# Substitutions in a minibinder against a SnoaL-like domain-containing protein

The target was a SnoaL-like domain-containing protein from Actinomycetota.

Target sequence: MGPYEKIIRSYFNACSEGEDTDISAHFSDDATIFDTNHPPVVGKPEIGVFWLKIRSKWQNAKWFVHRVVEDGETAAIEWAMTGDSQETSFVIHGSEHYEFKDGLIFEIRQYWTFDPSNLGGGLISYPYGESGRLGDESFD

Starting binder sequence: MKELFEEMLKRLKRLIKISEGSKDEEIRKLAKEVYKIAKEFEDDGVGSDEDVIILIKIYKKAIIDLII

Modelled complex:
Amino acid sequence: MGPYEKIIRSYFNACSEGEDTDISAHFSDDATIFDTNHPPVVGKPEIGVFWLKIRSKWQNAKWFVHRVVEDGETAAIEWAMTGDSQETSFVIHGSEHYEFKDGLIFEIRQYWTFDPSNLGGGLISYPYGESGRLGDESFD
Amino acid sequence: MKELFEEMLKRLKRLIKISEGSKDEEIRKLAKEVYKIAKEFEDDGVGSDEDVIILIKIYKKAIIDLII
């Protein structure tokens, strides 16, 4: 496992389980998250608070890293976020790109969609969770 | 166009139902507001191109406001 994959997986674990300061500890002071669905989140403490806010909206909210590819001080990943509402569960699948500076996350560019008619989310007809596929714990 | 209108309305209603189960009171309030709009389209909409454009705009905004 490369050094940037370790950082990303630690960051995702902090999003699922940590405090806002555990999340923000992965970021440079002036880091920015760009996203396809909302305005940028700018700044280390703001990023920490942002993810805690999202986590608090849903029962059992959790983030997963499926795949990491790193090259120099950059990385690309595929990920999932799951959440429960009273009567149903949903999954959001996405991909994002990282720029690192001095061992800290400086920029993330996040791409995702959500289709409420397909609560399994993500790639159409992809066999999530099957052996050797995204969502299989031994593969991720 | 009527088929696209009905599909977009169905997707919006399902997003509303998910959002009504949120732990966040503001999301639940927004879901109720969006539900009133969706109901209005269900009762009075004719599935015109203009109706479909409005539903697409509401759906895009609802994803941002209700899920994020």

All structures and outcomes here were computed, with each mutant judged by the score of its predicted interface and not by experiment.

## Arg11Lys and Ile68Ser

Binder Arg11, in helix 1, only grazed target Asp115, Pro116 and Ser117. The binder's last residue, Ile68, lay against target His38, Phe50 and Trp112, and its backbone hydrogen-bonded to target Lys57.

Predicted affinity was essentially unchanged, and the starting design remained the parent sequence. Lys11 formed a salt bridge with target Asp115, while Ser68 gave up the aromatic contacts and moved its backbone bond to target Lys53. A gain at one site may have offset a loss at the other.

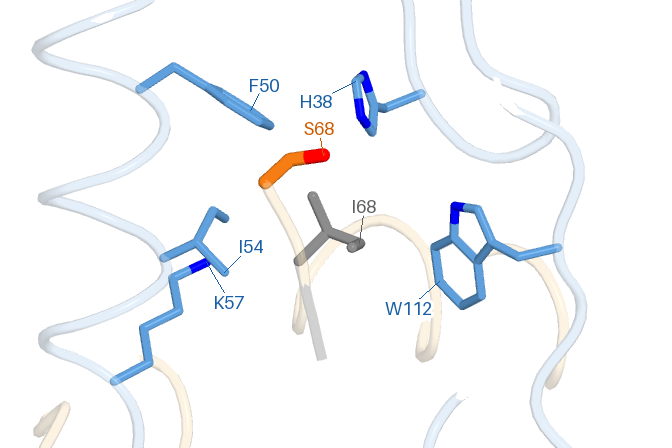
Ile68Ser, with the old side chain in gray, the new one in orange, and target residues including His38, Phe50 and Trp112 in blue. The close-ups each come from a single predicted structure, whose polar contacts are dashed; the description keeps to bonds found in a majority of the models.

## Ile18Tyr and Ile67Val

Binder Ile18, in helix 1, touched target Trp58, Phe90 and Pro116. Binder Ile67, in helix 3, met target Trp58 and Phe114.

The mutant underperformed in silico and was dropped. It could not be placed reliably on the target, so its contacts were unknown. Tyrosine may have been too bulky or polar for this hydrophobic patch, or valine too short to cover it.

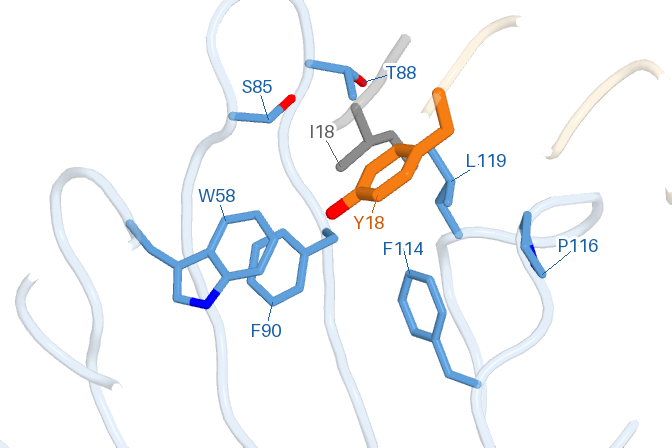
Ile18Tyr among target Trp58, Phe90, Phe114 and Pro116.

## Lys23Leu and Ile27Val

Lys23, in the loop after the binder's first helix, shared a backbone-to-backbone hydrogen bond with target Lys57 and rested on target Lys57, Trp58 and Gln59. Binder Ile27, in helix 2, also touched that lysine.

The modelled interface improved, and this mutant became the parent sequence. Leu23 and Val27 kept the same partners, so the contacts did not explain the gain. Leucine may have preserved the packing while removing a positive charge near target Lys57, but neither substitution was tested alone.

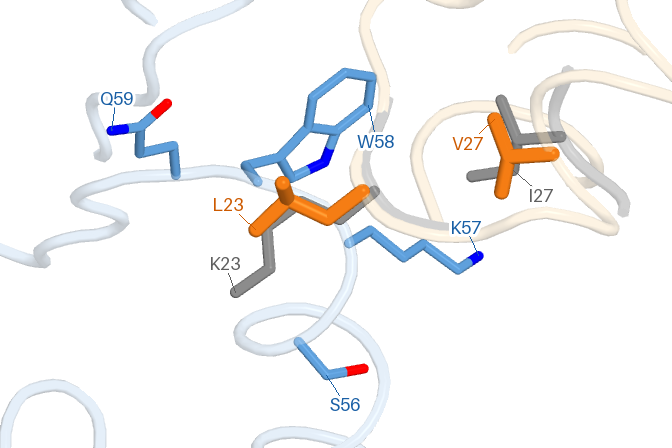
Lys23Leu and Ile27Val beside target Ser56, Lys57, Trp58 and Gln59.

## Asp24Ser and Tyr59Met

Binder loop residue Asp24 lay against target Lys57, and binder Tyr59, in helix 3, hydrogen-bonded to the backbone of target Phe114.

Predicted affinity decreased sharply, and the parent sequence was retained. No dependable binding mode emerged. Methionine lacks tyrosine's hydroxyl and serine removes a negative charge beside a lysine, so either loss could have been responsible.

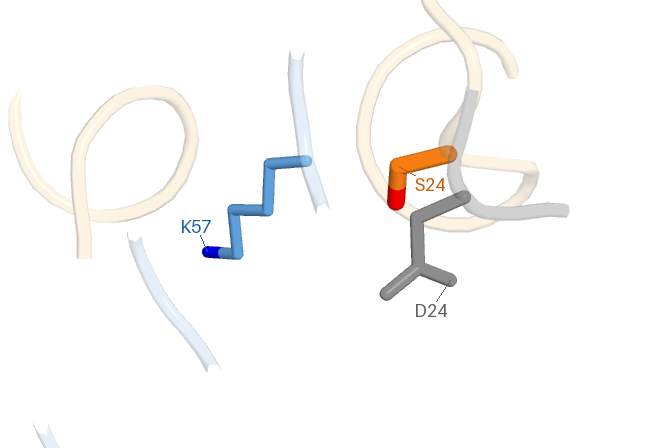
Asp24Ser next to target Lys57.

## Ile67Phe and Ile68His

At the binder's C-terminus, Ile67 contacted target Trp58 and Phe114. Its neighbor Ile68 touched target His38, Phe50, Ile54 and Trp112, with a backbone bond to target Lys57.

This pair was expected to enhance affinity and was carried forward. Phe67 kept both earlier partners and added target Phe90, Ile92 and Trp112. His68 stayed on target His38 and Phe50, its backbone bonding to target Lys53 and Lys57. Nearby, binder Ile63 shifted from target Trp112 to Phe114. The phenyl ring probably filled the aromatic pocket more completely, although histidine may have shared the credit.

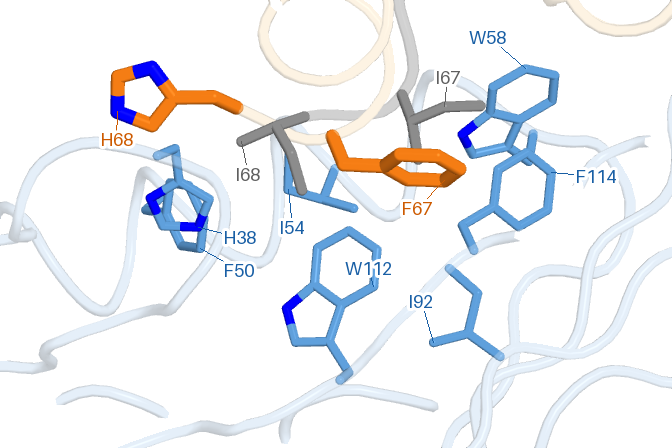
Ile67Phe and Ile68His with target His38, Phe50, Trp58, Ile92, Trp112 and Phe114.

## Ile18Glu and Ile63Val

Binder Ile18 now sat against target Trp58, Ser85 and Leu119, with a backbone bond to that serine. Binder Ile63, in helix 3, touched target Asn37 and Phe114.

The mutant was far inferior by the score and was discarded, with no trustworthy pose to inspect. Burying a carboxylate among hydrophobic side chains was the likelier penalty, though the shorter valine may also have loosened the packing.

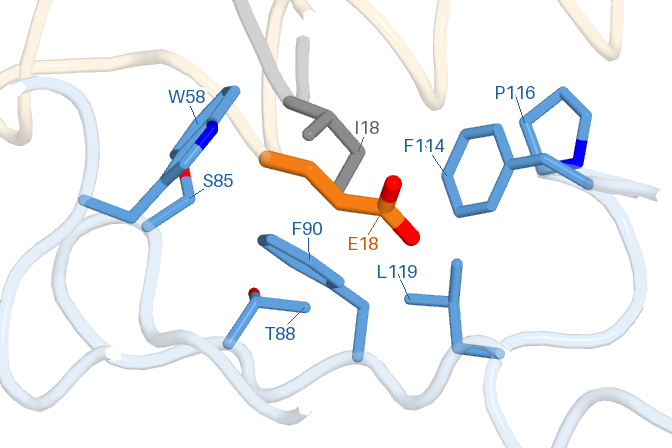
Ile18Glu overlaid on the parent's pose, near target Trp58, Ser85, Phe90 and Leu119.

## Ile18Leu and His68Tyr

The substitutions replaced binder Ile18, on target Trp58, Ser85 and Leu119, and binder His68, on target His38 and Phe50.

The modelled interface was comparable, so the parent sequence stood. Leu18 kept target Trp58 and Ser85 and exchanged Leu119 for Phe90 and Phe114. Tyr68 added target Pro39 but lost the backbone bond to target Lys53. Both sites appeared to tolerate a related side chain, aliphatic at 18 and aromatic at 68.

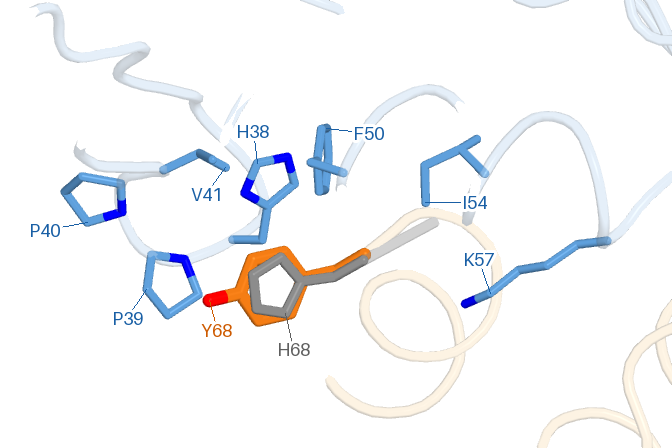
His68Tyr near target His38, Pro39, Phe50 and Lys57.

## Leu15Asp and Ile63Gln

Binder Leu15, in helix 1, covered target Phe114 and Pro116, while binder Ile63 met the same phenylalanine and target Asn37.

The modelled interface deteriorated severely, and neither substitution was kept. The binder's placement became uncertain. Two polar groups, one of them charged, were probably poor replacements for the hydrocarbon around target Phe114, whose ring offers little in return for the water they would shed.

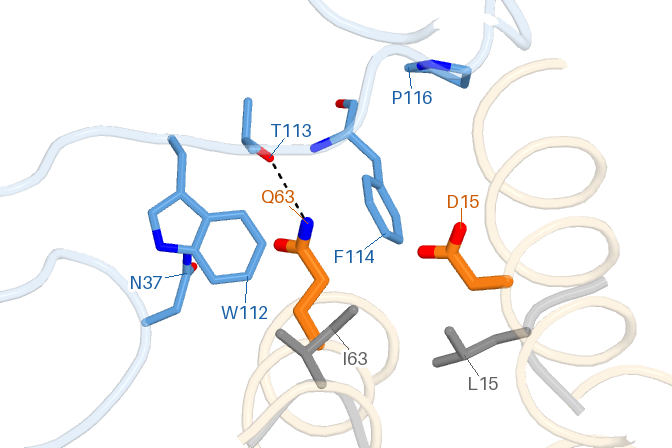
Leu15Asp and Ile63Gln around target Asn37, Trp112, Phe114 and Pro116.

## Arg14Glu and Leu23Thr

Binder Arg14, in helix 1, leaned on target Pro116. Binder Leu23 lay across target Lys57, Trp58 and Gln59.

Predicted affinity decreased, leaving the parent sequence in place. Glu14 touched target Pro116 and Ser117. Thr23 hydrogen-bonded to the backbone of target Ser56 and Lys57 but lost leucine's packing. The added bonds may not have repaid that loss, although the charge reversal near target Asp115 could also have mattered.

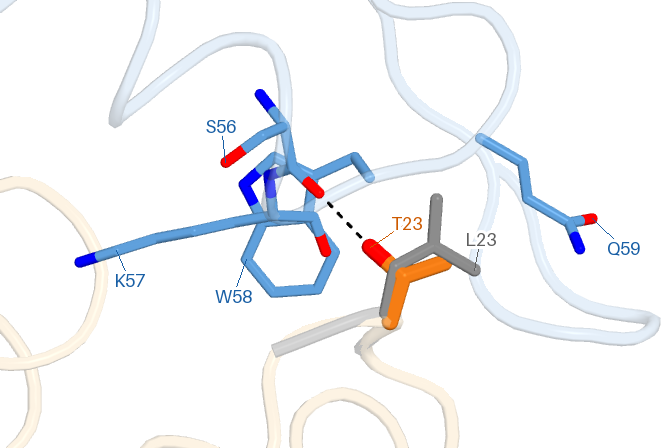
Leu23Thr alongside target Ser56, Lys57, Trp58 and Gln59.

## Ile18Asn and Ser22Met

Binder Ile18 and Ser22 both touched target Trp58, and Ser22, a loop residue, also hydrogen-bonded to the backbone of target Lys57.

This mutant was expected to reduce affinity greatly and was set aside. Its predicted complex was too uncertain to interpret. Asparagine would bring an amide into a hydrophobic site, and methionine would replace serine's hydroxyl with extra bulk, so both were plausible causes.

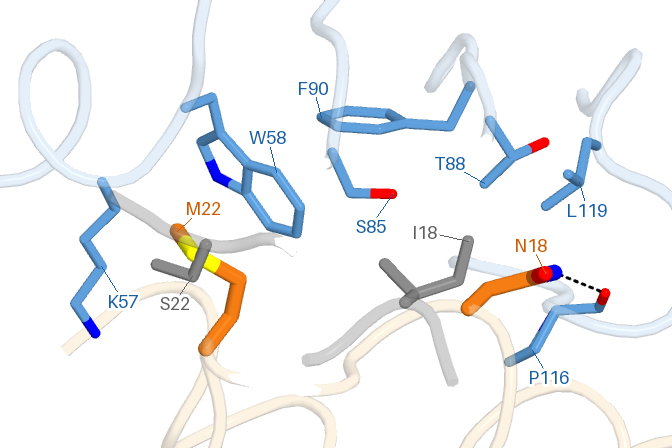
Ile18Asn and Ser22Met with target Lys57, Trp58, Ser85 and Phe90.

## Ile64Leu and Phe67Lys

In the binder's third helix, Ile64 only brushed target Asn37 and His38, whereas Phe67 sat among target Trp58, Phe90, Ile92, Trp112 and Phe114.

In silico, the mutant underperformed by a wide margin and was rejected. No reliable pose was found. Exchanging a ring for a charge in that nonpolar pocket probably cost more than the conservative change at its edge.

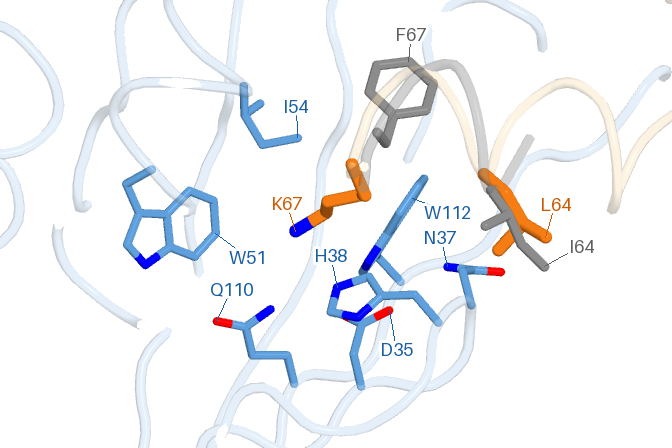
Phe67Lys and Ile64Leu near target Asn37, His38, Ile54 and Trp112.

## Leu23Ala and Phe67Tyr

Binder Leu23 spanned target Lys57 to Gln59, and binder Phe67 reached past target Trp58 to Phe90 and Ile92.

A large decrease in predicted affinity followed, and the parent sequence was kept. The mutant had no well-defined position on the target. Tyrosine's hydroxyl may have lacked room or a partner in the pocket, but alanine would also remove most of the packing at 23, and the effects could not be separated.

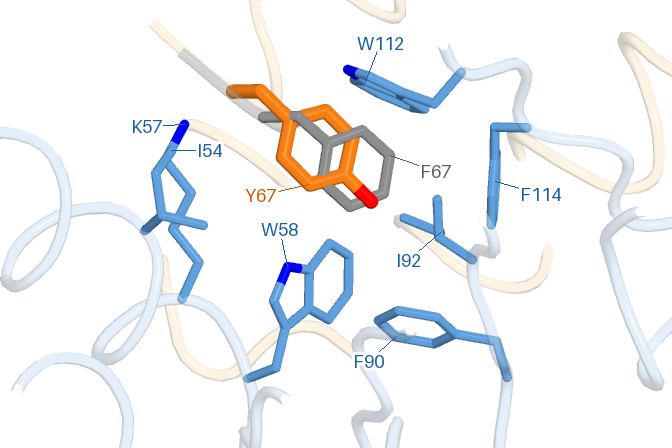
Phe67Tyr amid target Trp58, Phe90, Ile92, Trp112 and Phe114.

## Arg14Trp and Leu23Tyr

Aromatic residues replaced binder Arg14, which touched target Pro116, and binder Leu23, which touched target Lys57, Trp58 and Gln59.

The result was inferior by the score and was not adopted. Trp14 contacted target Pro116 and Ser117. Tyr23 preserved the backbone bond to target Lys57 but packed only against Trp58 and Gln59. Leucine may have fitted this surface better, although this mutant, like the one carrying Thr23, had also lost Arg14.

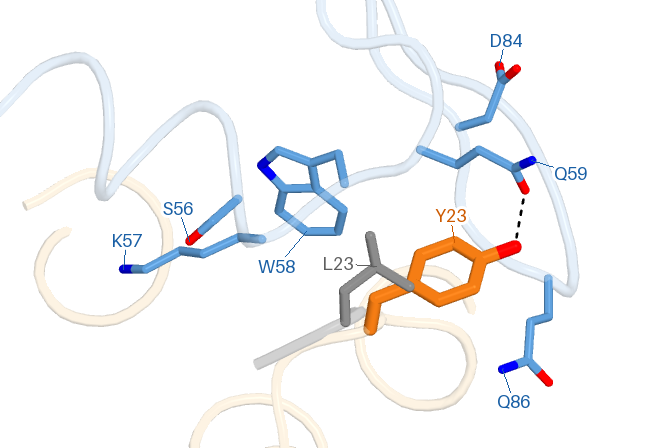
Leu23Tyr beside target Lys57, Trp58, Gln59 and Gln86.

## Ile18Ala and Tyr59His

Binder Ile18 contacted target Trp58, Ser85 and Leu119. Binder Tyr59 rested on target Pro116 and bonded to the backbone of target Phe114.

The modelled interface deteriorated markedly, and the pair was dropped. No credible arrangement of the chains was predicted. Alanine would likely leave a gap beside target Trp58, and histidine may have been too short to reproduce tyrosine's hydrogen bond.

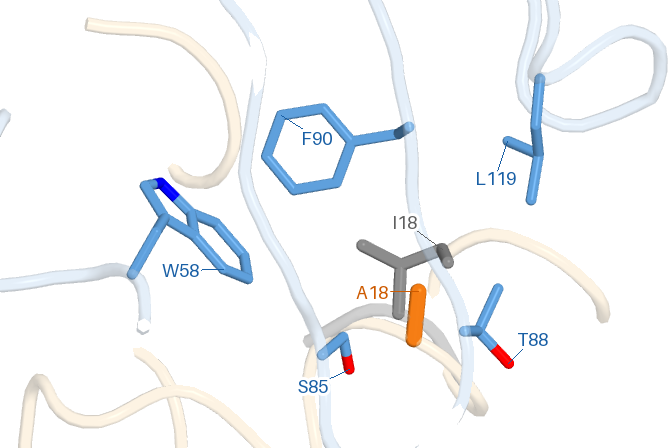
Ile18Ala superimposed on the parent's pose, with target Trp58, Ser85, Phe90 and Leu119.

## Arg11His and Ser19Arg

In this parent sequence, Arg11 formed a salt bridge with target Asp115. Ser19, further along the binder's first helix, made only glancing contact with target Trp58.

Predicted affinity fell steeply, so neither substitution was retained. The mutant's contacts could not be assigned with confidence. A mostly neutral histidine would give up the salt bridge, and a long arginine at 19 may have crowded target Trp58.

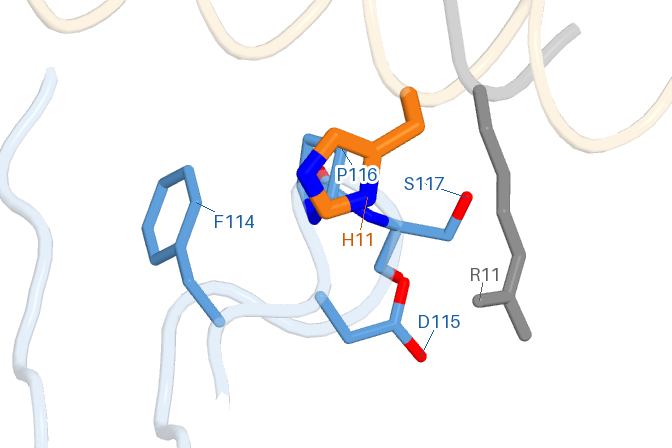
Arg11His placed on the parent's pose, by target Phe114, Asp115, Pro116 and Ser117.

## Lys61Ala and Leu66Met

Both positions lay in the binder's third helix. Lys61 had no consistent contact with the target, and Leu66 touched target Trp58.

The mutant greatly outperformed the parent sequence in silico and replaced it. Met66 stayed on target Trp58, gained a backbone hydrogen bond to it and reached target Phe114, while Ala61 remained without a regular partner. Flexible methionine may have fitted better between the two rings. Alanine could also have helped indirectly by favoring the helix, so the gain belonged to the pair.

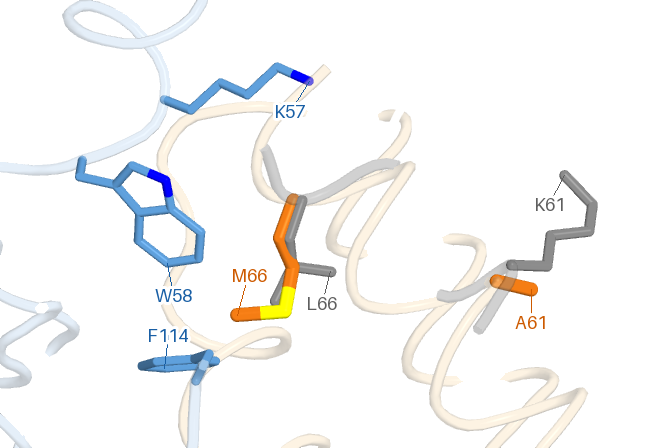
Leu66Met and Lys61Ala, shown with target Lys57, Trp58 and Phe114.

## Leu15Ser and His68Gln

Binder Leu15 lay on target Phe114 and Pro116. Binder His68 touched target His38, Pro39 and Phe50, with a backbone bond to target Lys53.

By the score this mutant was far inferior, and it was discarded. Ser15 lost target Phe114, while Gln68 packed only against target His38 and moved its backbone bond to target Lys57. Binder Glu7 also came close to the like-charged target Asp115. Since serine had earlier been tolerated at 68, uncovering target Phe114 was perhaps the larger cost.

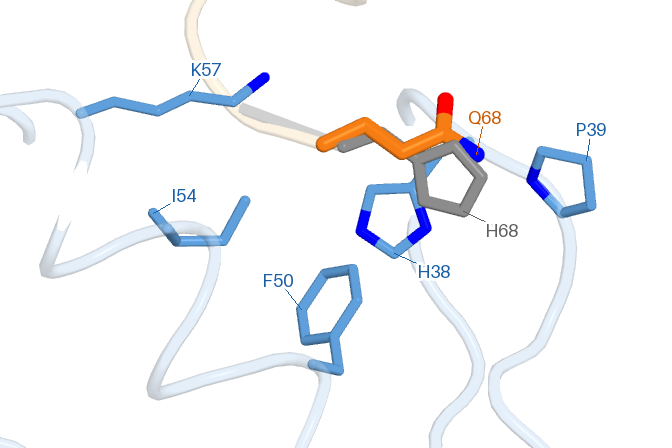
His68Gln with target His38, Pro39, Phe50 and Lys57.

## The resulting design

The best design overall combined Lys23Leu, Ile27Val, Lys61Ala, Leu66Met, Ile67Phe and Ile68His. It was far superior to the starting design by the score, and its interface was predicted with confidence.

Final binder sequence: MKELFEEMLKRLKRLIKISEGSLDEEVRKLAKEVYKIAKEFEDDGVGSDEDVIILIKIYKAAIIDMFH

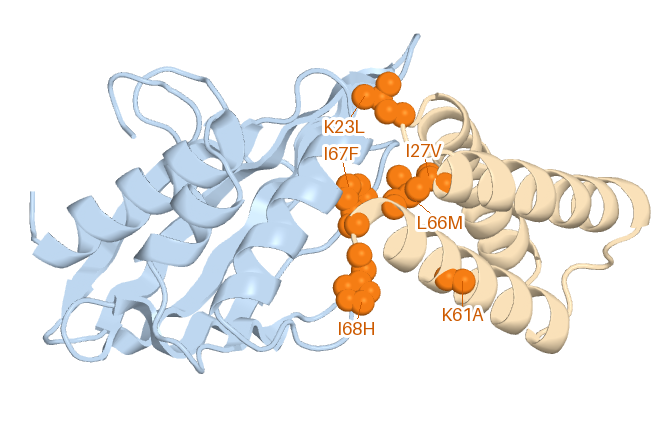
The whole final complex, with the target in pale blue, the binder in pale orange, and side chains that differ from the start as orange spheres.

## What the predictions favored

The predictions favored close hydrophobic packing around target Trp58 and Phe114. On the binder, that meant phenylalanine at 67, methionine at 66, leucine at 15, isoleucine at 63, and isoleucine or leucine at 18. At the edges, Leu23 suited target Lys57 to Gln59, and histidine or tyrosine at 68 suited target His38 and Phe50.

The best design also held polar links from binder Ser22 and Tyr59 to the target backbone at Lys57 and Phe114, respectively, and from binder Arg11 and Arg14 to target Asp115 and Ser117.

The predictions disfavored mutants with polar or charged residues at binder positions 15, 18, 63 or 67, smaller side chains at 18, 23, 63 or 67, or tyrosine at 18, 23 or 67. Because substitutions always came in pairs, these preferences remained inferences, best supported at 15, 18 and 67, where several mutants pointed toward a well-fitted nonpolar side chain.